The starting design was a 63-residue helical minibinder, modelled against a killer toxin Kp4 domain-containing protein from Trichoderma.

Target sequence: MRSSSFIAVAAAAAQGVAGLGINCHGDVYCGTVYLNGGTLSDFENIFNKLDDKRKYQNGEDVGCVQHLVGHLTGNFMATICAYIQNAKDDTTGATLKSVYKELQQYGCAVCGSVPLLYAKGDDDVNHGELTINIVDDLPENCKINEPCSAS

Starting binder: NLILAFMTDDEIDAVVQKTVDKVEDFAKSQGFDGYEDSLRKFKKDLRKMYMDTKKKLREKLAQ

The binder's second and third helices lay against a helical stretch of the target running from V28 to L35. The end of the second helix and the loop after it reached target C24 to G26, A109 and V110, while side chains from all three helices gathered around target L72 and T73.

All structures and binding effects described here were computed, and none was measured. Each round altered the parent sequence, meaning the best design up to that point, and was judged against it.

## Round 1: V23A

Binder V23, in the second helix, rested against target V28. When it was shortened to alanine, predicted affinity fell sharply. The variant could not be placed on the target with confidence, so its contacts were unknown. The two lost methyl groups may have been needed to seat the helix.

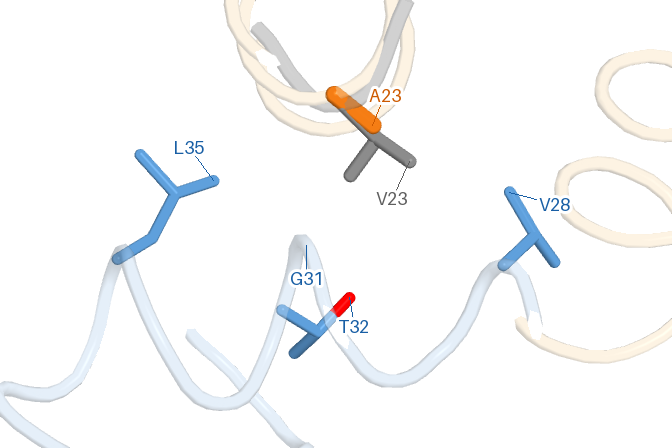
V23A near target V28, G31, T32 and L35, with the old side chain gray, the new one orange and target residues blue. These views use one predicted model apiece and draw its polar contacts as dashes; the text goes by what most predictions agree on, which may be fewer bonds.

## Round 2: L4F

Binder L4, in the first helix, touched target L72. Of the parent sequence and the L4F variant, the parent was the better predicted binder. Phenylalanine still met L72, so the ring added bulk without finding another partner, though the contacts alone did not explain the loss.

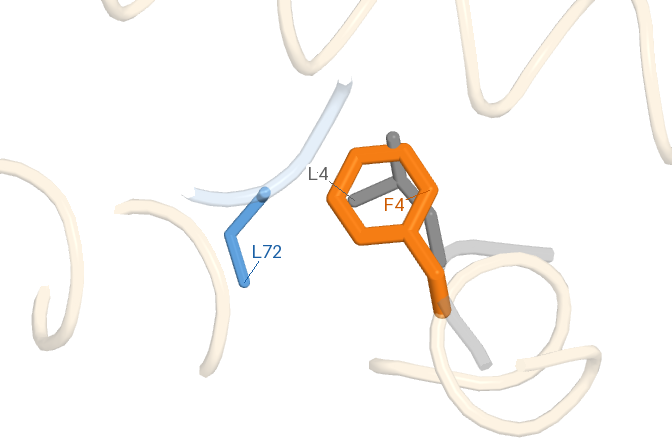
L4F beside target L72, with the old binder laid onto the new pose.

## Round 3: F26V

From the second helix, binder F26 spanned target C30, G31, Y34, A109 and V110. The prediction classed F26V as affinity-reducing. No reliable binding arrangement emerged, but a small, branched valine probably could not bridge the target's helix and loop as the ring had.

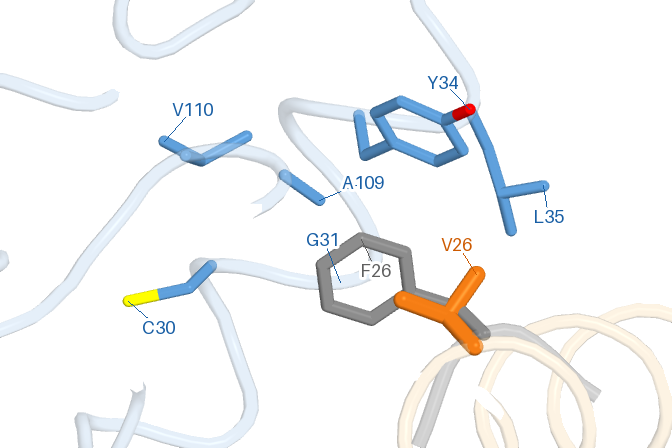
F26V among target C30, G31, Y34, L35, A109 and V110.

## Round 4: L46E

Binder L46, in the third helix, had no consistent contact with the target. With glutamate in its place, predicted affinity rose, and L46E entered the parent sequence. E46 lay against target H71 and formed a hydrogen bond with it. The gain likely came from giving the histidine a polar partner, which leucine could not be.

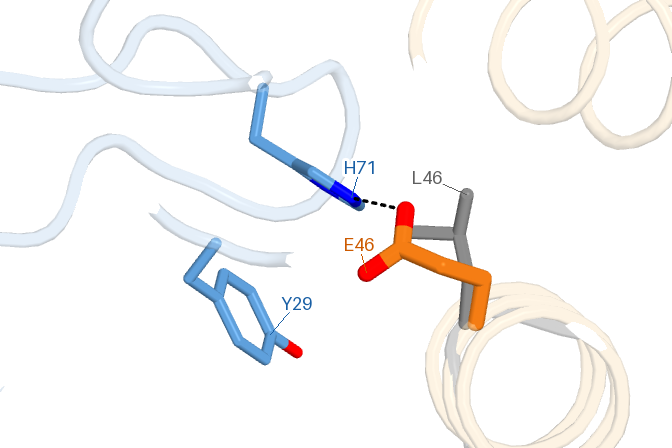
L46E near target Y29 and H71, with the old binder laid onto the new pose.

## Round 5: A27L

Binder A27, in the second helix, made no lasting target contact. Between the parent sequence and A27L, the variant was expected to bind better, and the change was kept. L27 reached target V28, while binder V23 shifted from target V28 to target G31. The longer nonpolar side chain plausibly covered this patch more fully.

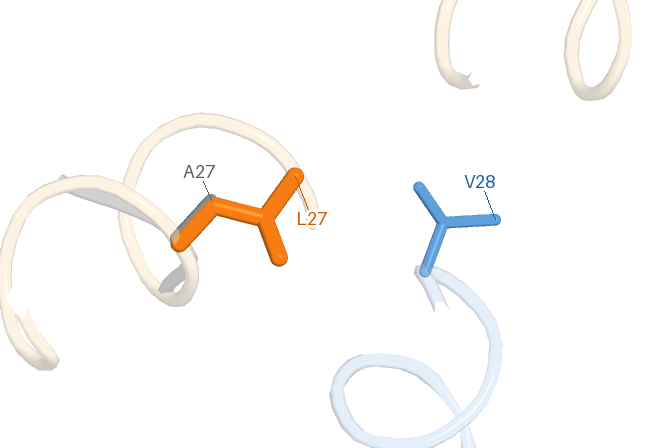
A27L beside target V28, with the old binder laid onto the new pose.

## Round 6: D37M

Binder D37, in the third helix, lacked a steady partner on the target. D37M was computed to be affinity-neutral and was not kept. Methionine found no partner either, which probably explains why removing the charge mattered so little.

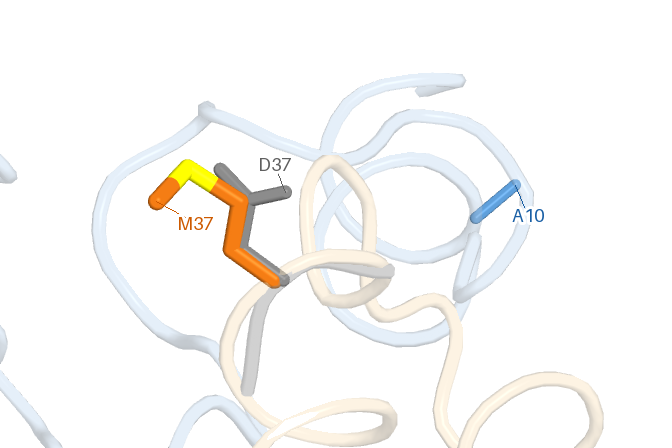
D37M, shown with target A10.

## Round 7: F26I and D37M

Binder F26 still touched target C30, G31, Y34, A109 and V110, and binder D37 remained unengaged. When the binder carried both F26I and D37M, its predicted affinity fell.

I26 met target G31, Y34 and L35 but missed C30, A109 and V110. Binder Q30 picked up target C108, and M37 made no stable contact. Since D37M alone had been neutral in this parent, losing the ring was the likely cause.

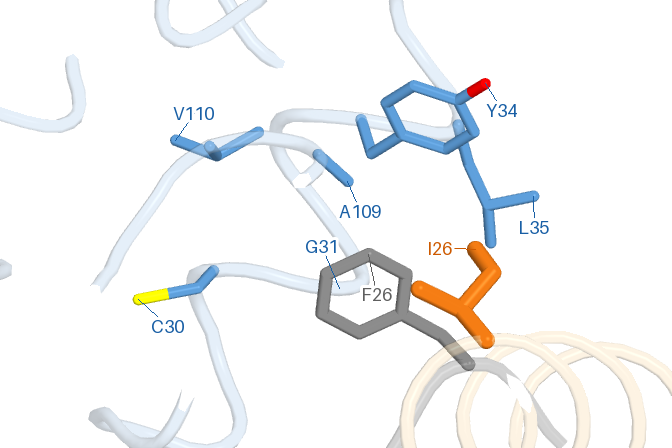
F26I among target C30, G31, Y34, L35, A109 and V110.

## Round 8: F32Q and D37S

Binder F32, in the loop between the second and third helices, lay on target H25 and G26, while binder D37 had no regular contact. Of the parent sequence and the variant with F32Q and D37S, the variant was the better predicted binder, and both changes were carried forward.

Q32 stayed against target H25 and hydrogen-bonded to the backbone of G26, while S37 remained unengaged. An amide may suit this exposed backbone better than a ring does, but neither change was tried alone, so the credit could not be assigned.

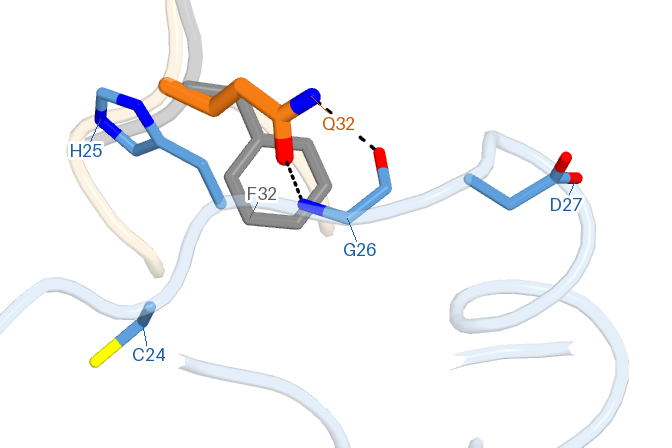
F32Q beside target C24, H25, G26 and D27.

## Round 9: Q32N

Binder Q32 touched target H25 and bonded to the G26 backbone. Shortening it to asparagine was affinity-neutral in the model, and glutamine stayed. N32 still touched H25 and bonded to that residue's backbone instead, suggesting that this target loop could accommodate an amide of either length.

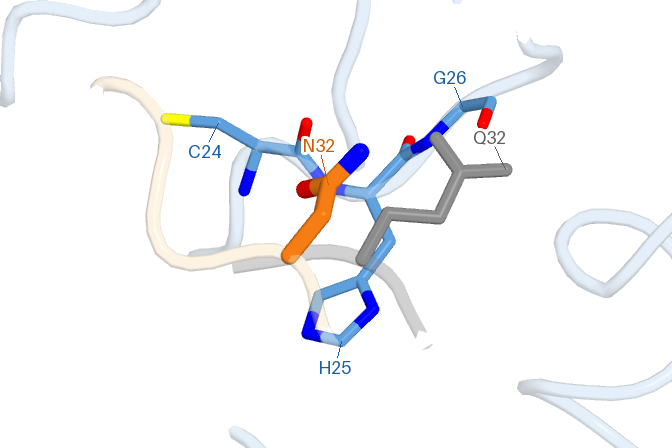
Q32N beside target C24, H25 and G26.

## Round 10: M49I

Binder M49, in the third helix, contacted target H71 and T73. With isoleucine there, predicted affinity held steady, and the parent sequence was retained. I49 kept only T73, so the methionine's reach to H71 apparently added little.

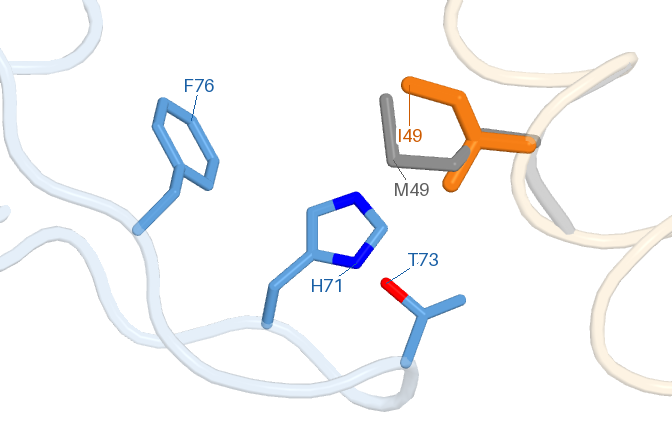
M49I near target H71, T73 and F76.

## Round 11: M7Y

Binder M7, in the loop after the first helix, leaned on target L72. Neither the parent sequence nor M7Y was clearly the better predicted binder, so methionine remained. Y7 also met L72, and either side chain seemed able to give that leucine a nonpolar surface.

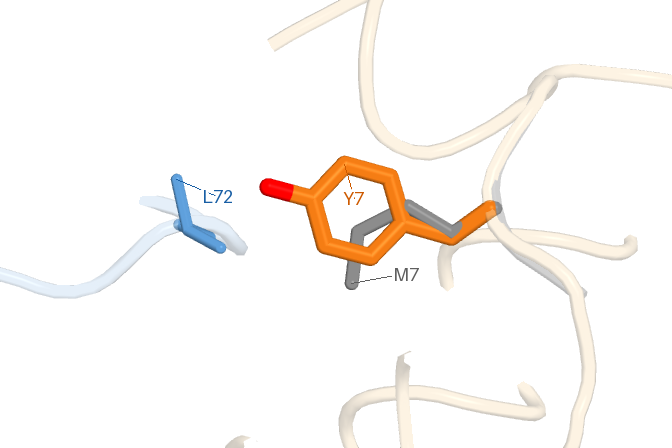
M7Y beside target L72.

## Round 12: K22Q

Binder K22, in the second helix, ran alongside target L35. The prediction labelled K22Q affinity-neutral, and it was not adopted. Q22 preserved the contact, which probably relied on the side chain's methylene groups more than on its charge.

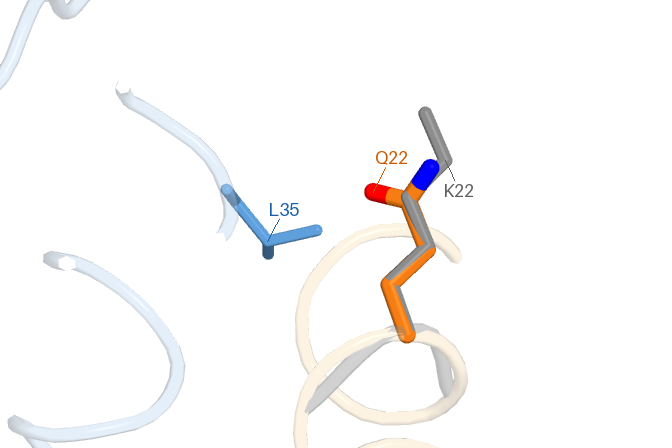
K22Q beside target L35.

## Round 13: F42I

Binder F42, in the third helix, sat against target V28, Y29 and T32. When it became isoleucine, predicted affinity dropped steeply.

I42 kept V28 and Y29 but lost T32, and the hydrogen bond from binder E46 to target H71 disappeared. New contacts from binder V23 to target T32 and binder S38 to target V28 did not compensate. The ring may have both covered the target helix and positioned its own helix for the E46 bond.

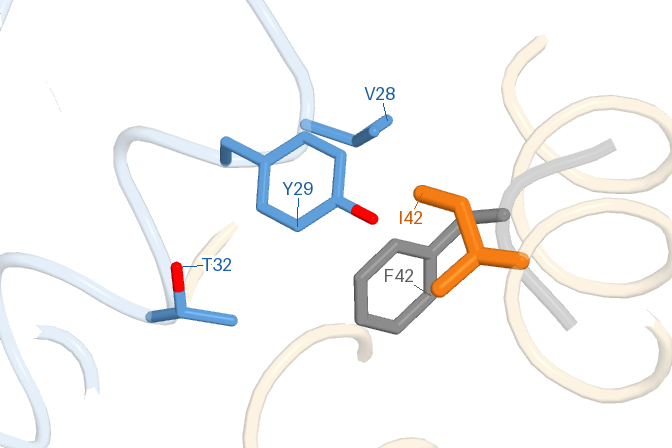
F42I against target V28, Y29 and T32.

## Round 14: Y50H

Binder Y50, in the third helix, covered target H71, L72 and T73. Between the parent sequence and Y50H, the binding prediction favored neither, and tyrosine stayed.

H50 kept L72 and T73, but target H71 lost its contact with binder M49 and its hydrogen bond with binder E46. That bond thus seemed dispensable here, a caution against explaining rounds 4 and 13 by it alone.

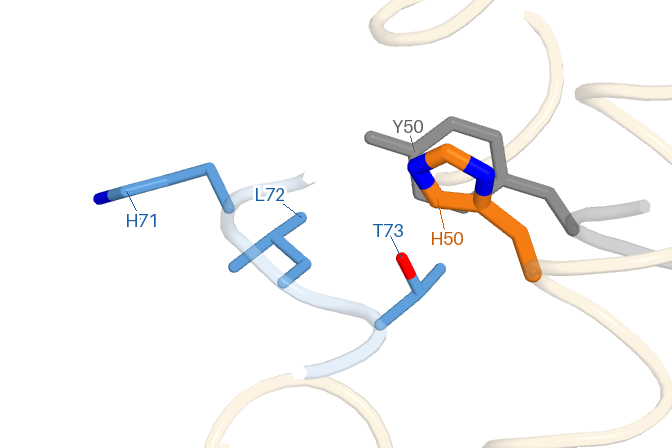
Y50H beside target H71, L72 and T73.

## Round 15: F26L

Binder F26 bridged target C30, G31 and Y34 on one side and A109 and V110 on the other. F26L was computed to be strongly affinity-reducing. L26 lost C30 and V110, and neighbouring binder L27 came away from target V28. With valine, isoleucine and leucine all falling short, the site appeared to need the ring's breadth as well as its hydrophobicity.

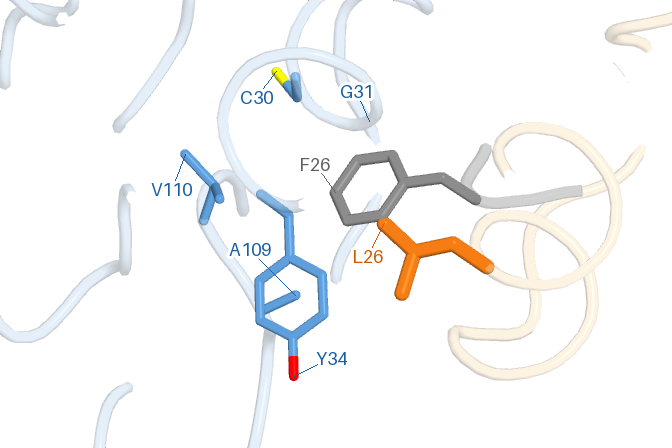
F26L among target C30, G31, Y34, A109 and V110.

## Round 16: L4Q and S38V

Binder L4 by now rested on target T73, and binder S38, in the third helix, only grazed target V28. With L4Q and S38V together, predicted affinity declined.

Q4 hydrogen-bonded to T73 and V38 settled against V28, but binder M49 and L27 lost their respective contacts with those same residues. The newcomers may have displaced more useful partners, although the effect of each change could not be separated.

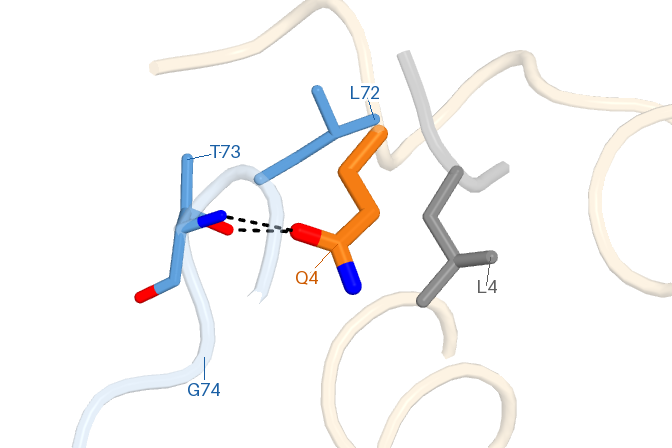
L4Q near target L72, T73 and G74.

## Round 17: K18I

Binder K18, in the second helix, had no persistent target contact. K18I came out as affinity-neutral in the prediction and was set aside. Isoleucine engaged nothing on the target either, presumably because the position lay too far from it.

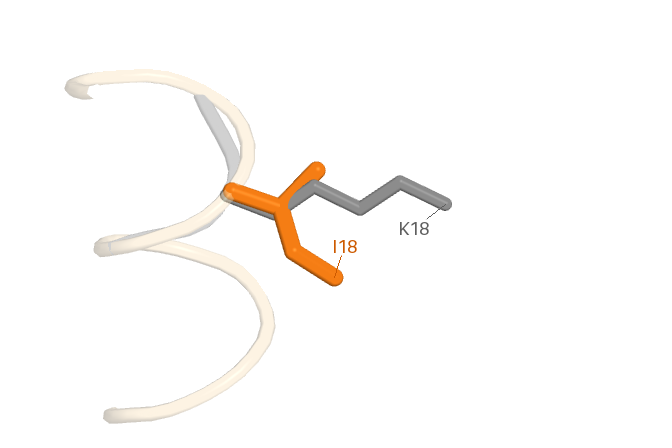
K18I, with no target residue close enough to be drawn.

## Round 18: G34Y

Binder G34, in the loop before the third helix, made no steady contact with the target. Of the parent sequence and G34Y, the parent was expected to bind better.

The new tyrosine hydrogen-bonded to the backbone of target G26 and D27, and binder Q32 pressed against G26, but binder M49 lost target H71. Glycine allows backbone angles that other residues resist, so loop strain may have outweighed the added bonds.

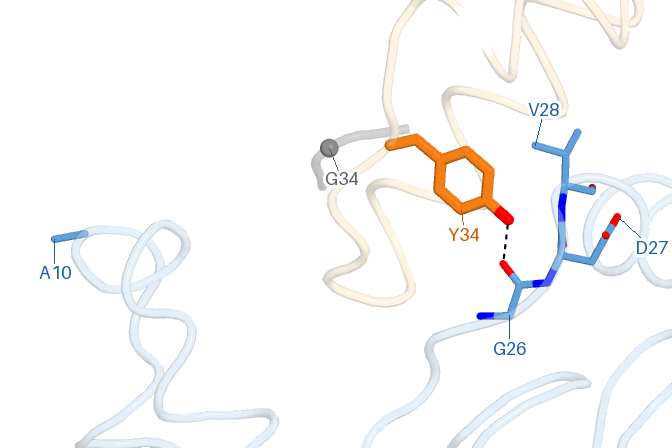
G34Y near target A10, G26, D27 and V28.

## The resulting design and the target's preferences

The best design in the series came from round 8 and carried A27L, F32Q, D37S and L46E. It was predicted to bind far better than the start, with a confidently modelled interface.

Final binder: NLILAFMTDDEIDAVVQKTVDKVEDFLKSQGQDGYESSLRKFKKDERKMYMDTKKKLREKLAQ

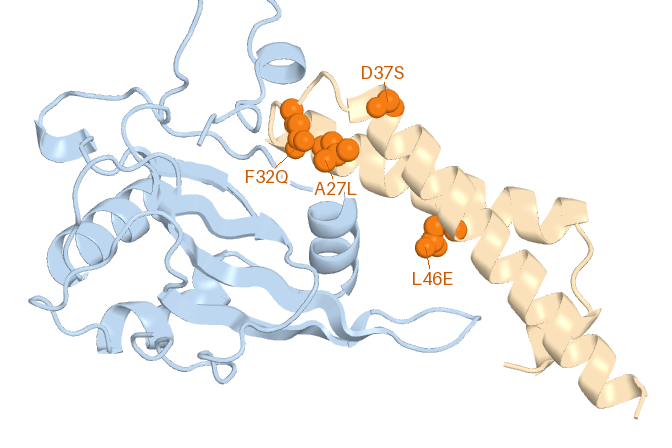
The whole final complex, with the target pale blue, the binder pale orange and side chains that differ from the start as orange spheres.

The predictions favored a nonpolar centre built on two binder phenylalanines: F26 between the target's helix and its A109 and V110, and F42 over target V28, Y29 and T32. Beside them, binder V23 and L27 covered target V28, and each was preferred to alanine.

Toward the edges, the predictions favored polar partners: binder E46 facing target H71, and Q32 facing the backbone around target H25 and G26. The glutamine was tested only alongside S37, and asparagine served about equally. Binder positions 7, 18, 22, 37, 49 and 50 tolerated the single changes tried.

The predictions argued against aliphatic replacements for either central ring, phenylalanine at binder position 4, tyrosine in place of binder G34, and the pairing of L4Q with S38V. In those last two cases, new hydrogen bonds came with lost packing elsewhere, and modelled binding weakened.